# Shaping a nanobody against a DUF3775 protein

A lone arginine stands out among aspartates, a glutamate and a few hydrophobic side chains at one largely helical site on a DUF3775 domain-containing protein from Pseudomonadota. This protein is our target, and the binder is a 124-residue nanobody.

Target sequence: MAAVTHVCTIEHVAKMLDEDLEMLEAIAENDDNLSYGAIISIYTGSEEGITALTNDGIGELKDMLHDARRSPDAWHSFLKDFVADPDIIARVKENGPR

Starting nanobody: QVQLVESGGGLVQAGGSLRLSCAASGRTISIYDTGWFRQAPGKEREFVAAIRKGRGNTYYADSVKGRFTISRDNAKNTVYLQMNSLKPEDTAVYYCAANERYYKVRREESYDYWGQGTQVTVSS

In silico complex, binder last:
């Protein structure tokens, strides 16, 4: 068993990576985008859980975003494929790649 | 340009195991996302498993999760698919595929390089 000793909330990951939170949430919500075990849902007693990432998940996300930012064309293709939500894409495109 | 050659297919009884190999040449396999796809007669090719370049995060189709394991041996420049608890419905030609860019690993359109395939037949 891989030892998972730490997880970070997706909100904290967005701050750590200086990324748009809603974009990361869109990436995490589609189970085709990240490997199994990258995402953990934390139940807090409310109807909605908190999304967290393992270290492997954070690393995978960093690699994905680094590759996507290699060019404007790669970034636009990435947003279409991995984010998909046109409202989020429009907002993120206005801010440009980071 | 990477060339991919699959091997390790054959005839096996249900419940048995096989290990497929995807040997790469021309380029180092670790700079590619590598996937396994399979196609049964009369059916569309479907995703089986993939391993990401670099870190080696892995992905599996629901139908094989828990039974199949993908791995990479950089020293041998080879990606493996260990198939355990085989079922007749696993019968297919298995293809290895590779792509340098970070695309969705489950889509066959993400992959630029393909092997010739190796037949796996699982008898009941």
């Amino acid at each position: 068993m891989a030892a998972v000793t730490h997880v970070c909330t997706i909100e904290h990951v967005a701050k750590m990576l200086d990324e748009d939170l809603e974009m990361l949430e869109a990436i995490a919500e589609n189970d085709d985008n990240l490997s199994y075990g990258a995402i953990i849902s934390i139940y807090t007693g409310s109807e909605e859980g908190i999304t967290a990432l393992t270290n492997d998940g954070i690393g995978e996300l960093k690699d994905m975003l680094h590759d996507a930012r290699r060019s404007p064309d790669a970034w636009h293709s990435f947003l279409k494929d991995f984010v998909a939500d046109p409202d989020i894409i429009a907002r993120v495109k206005e801010n440009g790649p980071r | 340009q990477v060339q991919l050659v699959e091997s390790g297919g054959g005839l096996v009884q249900a419940g048995g195991s096989l290990r497929l190999s995807c040997a790469a040449s021309g380029r180092t396999i670790s700079i590619y996302d590598t996937g396994w796809f399979r196609q049964a007669p009369g059916k569309e090719r479907e995703f089986v498993a993939a391993i990401r370049k670099g870190r080696g995060n892995t992905y599996y189709a629901d139908s094989v999760k828990g039974r199949f394991t993908i791995s990479r041996d950089n020293a041998k420049n080879t990606v493996y698919l260990q198939m355990n608890s085989l079922k007749p419905e696993d019968t297919a030609v298995y293809y290895c595929a590779a792509n340098e860019r970070y695309y969705k690993v489950r889509r066959e359109e993400s992959y630029d390089y393909w092997g010739q395939g190796t037949q796996v037949t699982v008898s009941s």

All structures and changes in binding here come from computation, not experiment. Residues are numbered sequentially along each chain, without an antibody numbering scheme. Each trial makes one swap in the current lead, initially the starting nanobody, which has no reliably modelled position on the target.

## Arg52 to Gln

What does removing a positive charge from CDR2 do? The swap is predicted to be harmful and is dropped. Neither version docks convincingly, so contacts cannot explain the result.

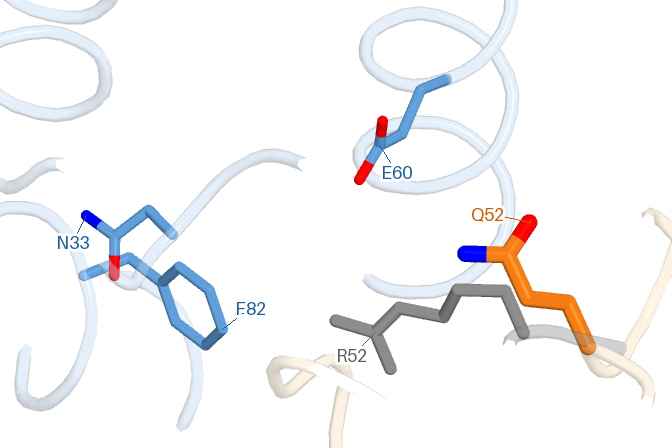
Arg52 to Gln near Asn33, Glu60 and Phe82, with the old side chain gray, the new one orange and target residues blue. Only one of the repeated predictions is pictured each time, with dashes for its possible hydrogen bonds; the text counts only contacts that most of the models share.

## Tyr102 to Glu

How does an acid fare in place of this CDR3 ring? It is predicted to be harmful, and tyrosine stays. Repulsion from the acidic site is plausible, but neither design has a dependable pose to show it.

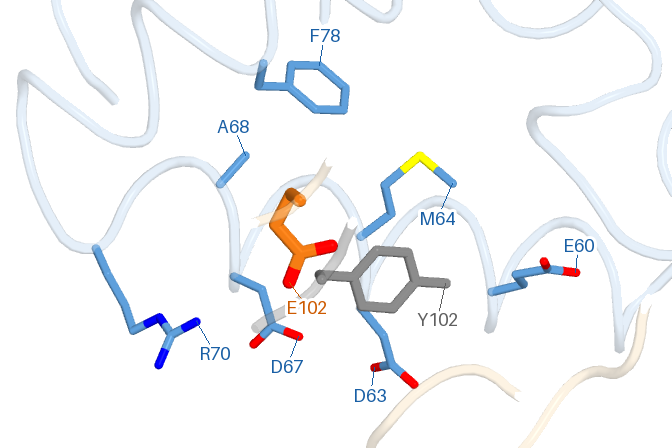
Tyr102 to Glu near the target's Asp63, Met64 and Asp67.

## Asn57 to Arg

What about an extra positive charge in CDR2? The prediction is a harmful change, so asparagine remains. With docking still uncertain, the cause is unknown.

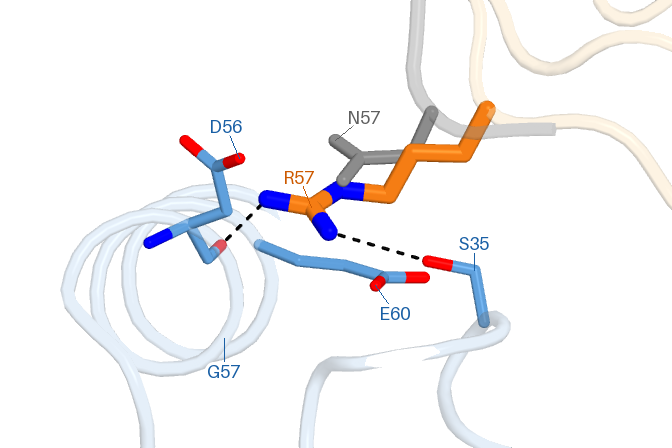
Asn57 to Arg near the target's Ser35, Asp56 and Glu60.

## Tyr103 to Trp

Does ring size matter here in CDR3? The larger tryptophan is predicted to be harmful and is set aside. Again, there are no trustworthy contacts to compare.

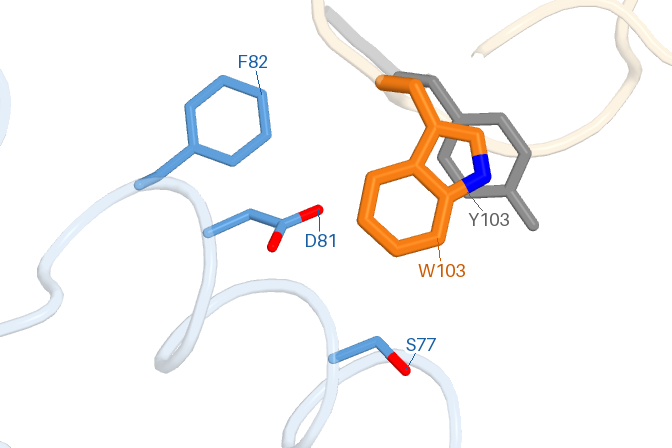
Tyr103 to Trp near the target's Ser77, Asp81 and Phe82.

## Arg55 to Glu

What follows from reversing a CDR2 charge? The reversal is predicted to be harmful, and arginine stays. Glutamate may suit an acidic surface poorly, though neither version settles into a clear pose.

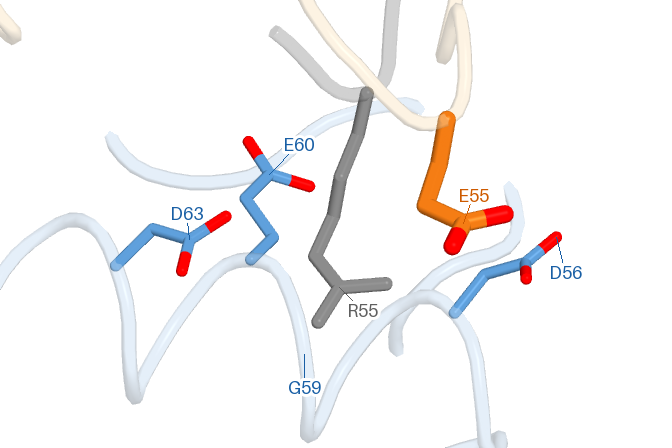
Arg55 to Glu near the target's Asp56, Glu60 and Asp63.

## Tyr102 to Leu

How does a nonaromatic hydrophobe compare at this CDR3 position? Leucine is predicted to be harmless, with no clear gain. The previously unplaced nanobody now has a pose, with Leu102 against the target's Met64, Ala68, Phe78 and Phe82. These nonpolar neighbours suit leucine, but the starting design remains the current lead.

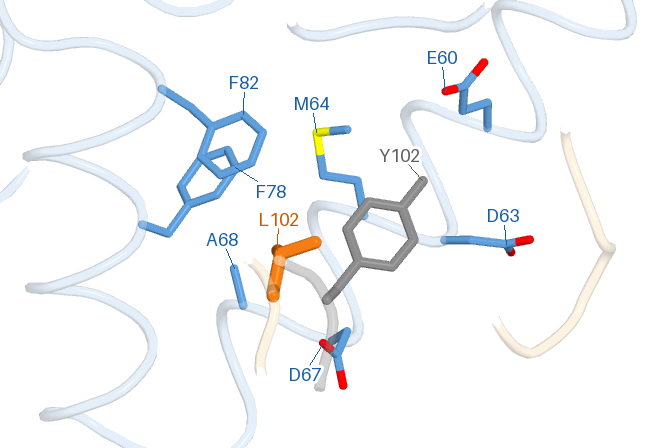
Tyr102 to Leu near the target's Met64, Ala68, Phe78 and Phe82.

## Thr58 to Arg

What does a long, basic side chain do here in CDR2? It is predicted to be helpful, and this design becomes the current lead. Where the threonine version had no clear pose, Arg58 forms a backbone-to-backbone hydrogen bond with the target's Tyr36. That bond does not use the side chain, so it leaves the preference for arginine unexplained.

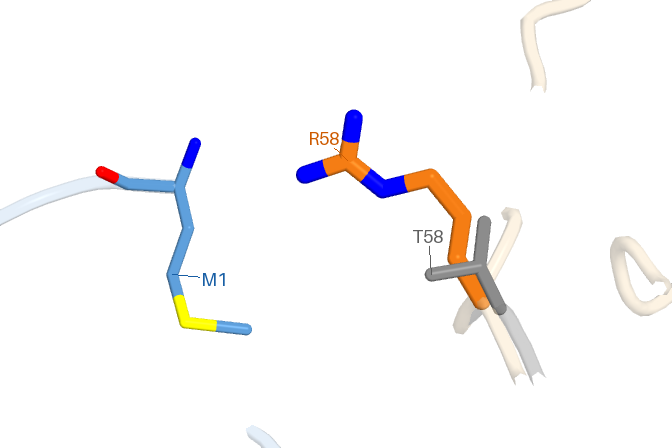
Thr58 to Arg near the target's Met1.

## Tyr103 to Arg

Does trading this CDR3 ring for a charge matter? The trade is predicted to be harmless but no better, so it is not kept. Both side chains only graze the target's Phe82, suggesting little contact to lose.

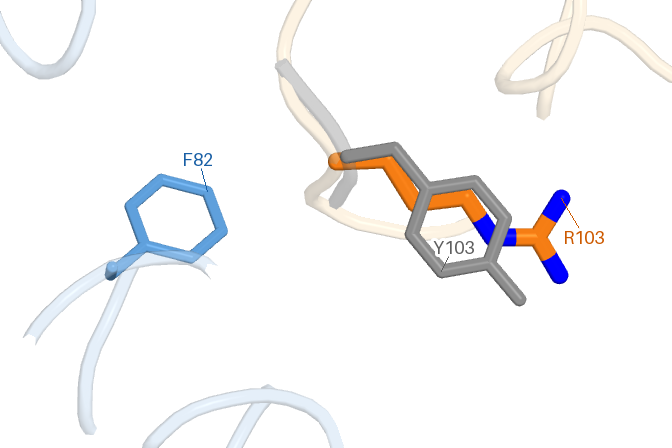
Tyr103 to Arg near the target's Phe82.

## Gly54 to Ile

What happens when a flexible CDR2 glycine gains a branched side chain? Isoleucine is predicted to be helpful and joins Arg58 in the current lead.

Neither residue keeps a lasting contact with the target, but other binder residues gain some. Arg52 forms a salt bridge with Glu60, Arg55 hydrogen-bonds to the backbone of Gly59, and Tyr102 hydrogen-bonds to Asp63. Isoleucine may restrict the loop to a shape that presents its arginines well.

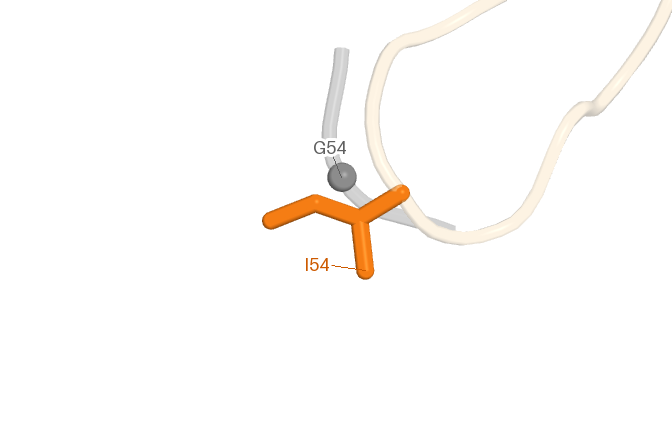
Gly54 to Ile, with no target residue close enough to draw.

## Tyr59 to His

How does a smaller polar ring behave in CDR2? Histidine is predicted to be very helpful and is carried forward.

Like tyrosine, it rests against the target's Leu34 and Ser35 and hydrogen-bonds to Glu60, but it lacks tyrosine's bonds to the backbone of Asn33 and Ser35. The binder's Tyr102 also loses its bond to Asp63. In exchange, the binder's Arg52 packs against Glu60, and framework residues Tyr60 and Lys65 settle onto the target's Tyr36. The smaller ring may let the nanobody sit more snugly, outweighing the lost hydrogen bonds.

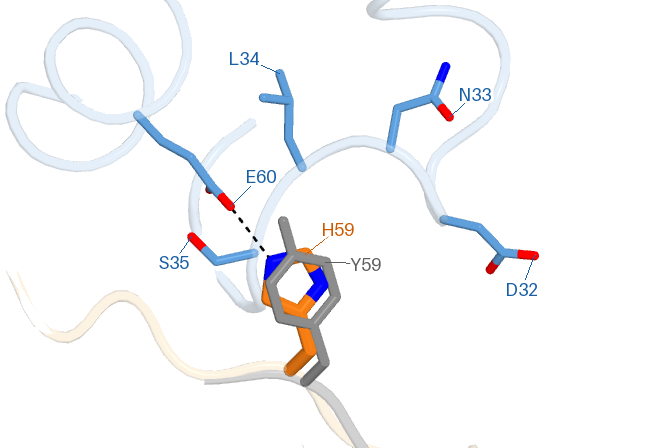
Tyr59 to His near the target's Asn33, Leu34, Ser35 and Glu60.

## Arg101 to Ser

What comes of a small, neutral residue here in CDR3? The swap is predicted to be harmful, so arginine stays.

The binder's Arg101 forms a salt bridge with Asp67 and lies against the target's Arg70, despite their like charges. Serine hardly reaches either. The binder gains hydrogen bonds from His59 to the Ser35 backbone and from Tyr103 to Arg70, but the salt bridge and packing appear to be worth more.

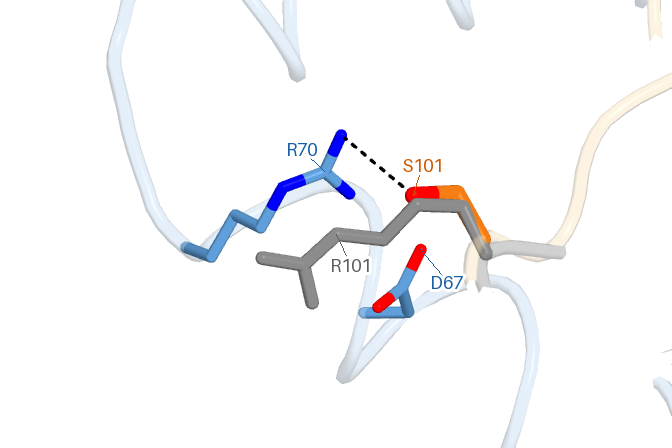
Arg101 to Ser near the target's Asp67 and Arg70.

## Arg55 to Asn

How does a neutral amide do at this CDR2 position? It is predicted to be very harmful and is discarded. Arg55 lies against the target's Gly59, hydrogen-bonds to its backbone and forms a salt bridge with Asp63. With asparagine, no reliable pose remains, probably because it lacks both the reach and the charge.

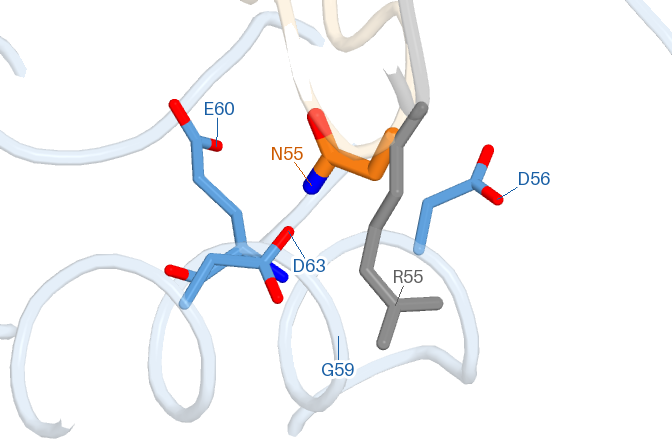
Arg55 to Asn, overlaid on the current lead's pose near the target's Gly59 and Asp63.

## Lys104 to Pro

What is the effect of a proline in CDR3? The prediction is very harmful, and lysine is retained. Lys104 hydrogen-bonds to the target's Asn33 and the Asp81 backbone while packing against Asp81 and Phe82. The proline variant no longer docks convincingly. Proline cannot donate those bonds and may also distort the loop, and this trial cannot separate the two effects.

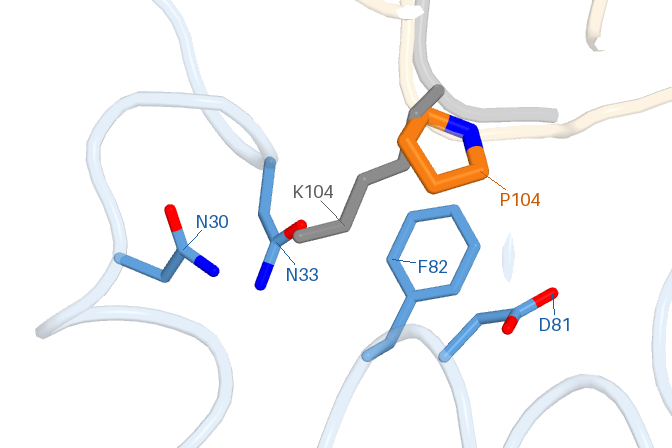
Lys104 to Pro near the target's Asn33, Asp81 and Phe82.

## Arg55 to Thr

And a short hydroxyl side chain in CDR2? Threonine is predicted to be very harmful, leaving the current lead unchanged. Arginine's hold on the target's Gly59 and Asp63 gives way to an uncertain pose. Glutamate, asparagine and threonine all lack a long, positive side chain, which may explain all three results.

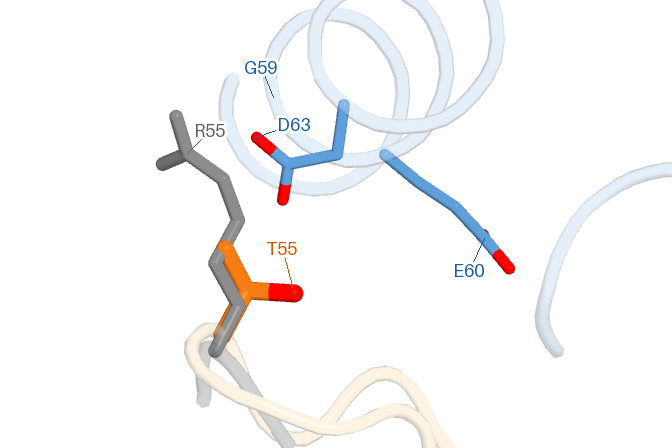
Arg55 to Thr, overlaid on the current lead's pose near the target's Gly59, Glu60 and Asp63.

## Tyr102 to Phe

What does removing this CDR3 hydroxyl change? The removal is predicted to be harmful, so tyrosine stays.

Both rings pack against the target's Asp63, Met64 and Asp67, and both residues bond to Asp67 through their backbone. Phenylalanine also touches Glu60, while the binder's Arg52 stops packing there. That shift may be the cost, since the hydroxyl shows no hydrogen bond in the current lead.

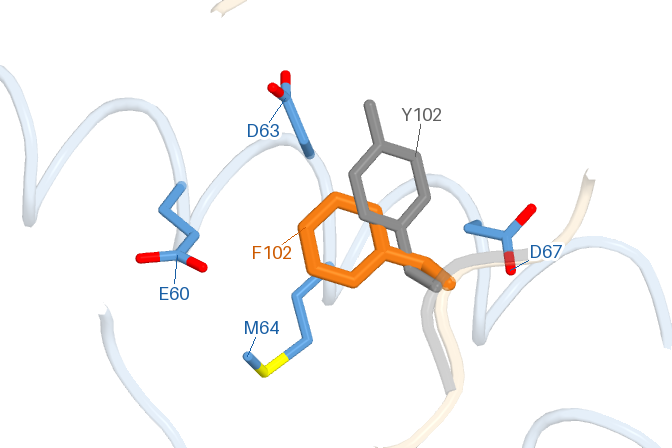
Tyr102 to Phe near the target's Glu60, Asp63, Met64 and Asp67.

## Tyr102 to Val

How does a compact, branched residue fare in the same place? Valine is predicted to be very harmful and is not kept. The pose becomes unreliable, perhaps because valine is too short to cover the target's Asp63, Met64 and Asp67 as tyrosine does. The longer leucine was tolerated, though in the starting design.

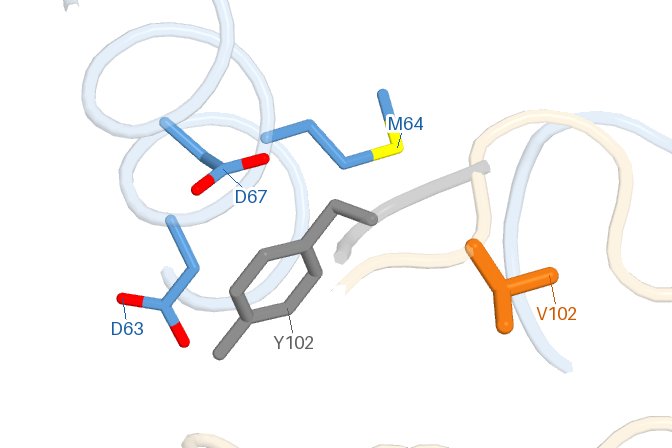
Tyr102 to Val, overlaid on the current lead's pose near the target's Asp63, Met64 and Asp67.

## The resulting design

The best design carries three CDR2 swaps: Gly54 to Ile, Thr58 to Arg and Tyr59 to His. It is predicted to bind far better than the start, although its modelled interface is only moderately certain.

Final nanobody: QVQLVESGGGLVQAGGSLRLSCAASGRTISIYDTGWFRQAPGKEREFVAAIRKIRGNRHYADSVKGRFTISRDNAKNTVYLQMNSLKPEDTAVYYCAANERYYKVRREESYDYWGQGTQVTVSS

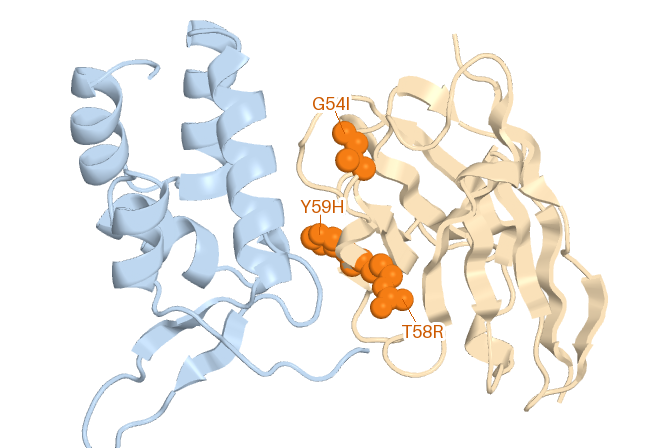
The whole complex, with the target pale blue, the binder pale orange and the side chains that differ from the start as orange spheres.

## What this target wants

The predictions favor long, positive binder side chains reaching the target's acids: Arg52 to Glu60, Arg55 to Asp63 and Arg101 to Asp67. Arg106 and Arg107 add modelled salt bridges to Asp32 and Asp81, though neither was varied. Lys104 suits the spot between the target's Asn33, Asp81 and Phe82.

They also favor a close fit. The binder's His59 lies against Leu34 and Ser35, while its Tyr60, Lys65 and Arg58 backbone meet Tyr36. Binder position 102 seems to need a sizeable, uncharged side chain over Met64, with tyrosine preferred to phenylalanine. Ile54 appears to help indirectly, through loop shape.

The predictions argue against shorter, neutral residues at binder positions 52, 55 and 101, glutamate at 55 or 102, valine at 102, tryptophan at 103 and proline at 104. Positive charge also needs the right placement, since arginine is predicted to be harmful at 57 and brings no gain at 103.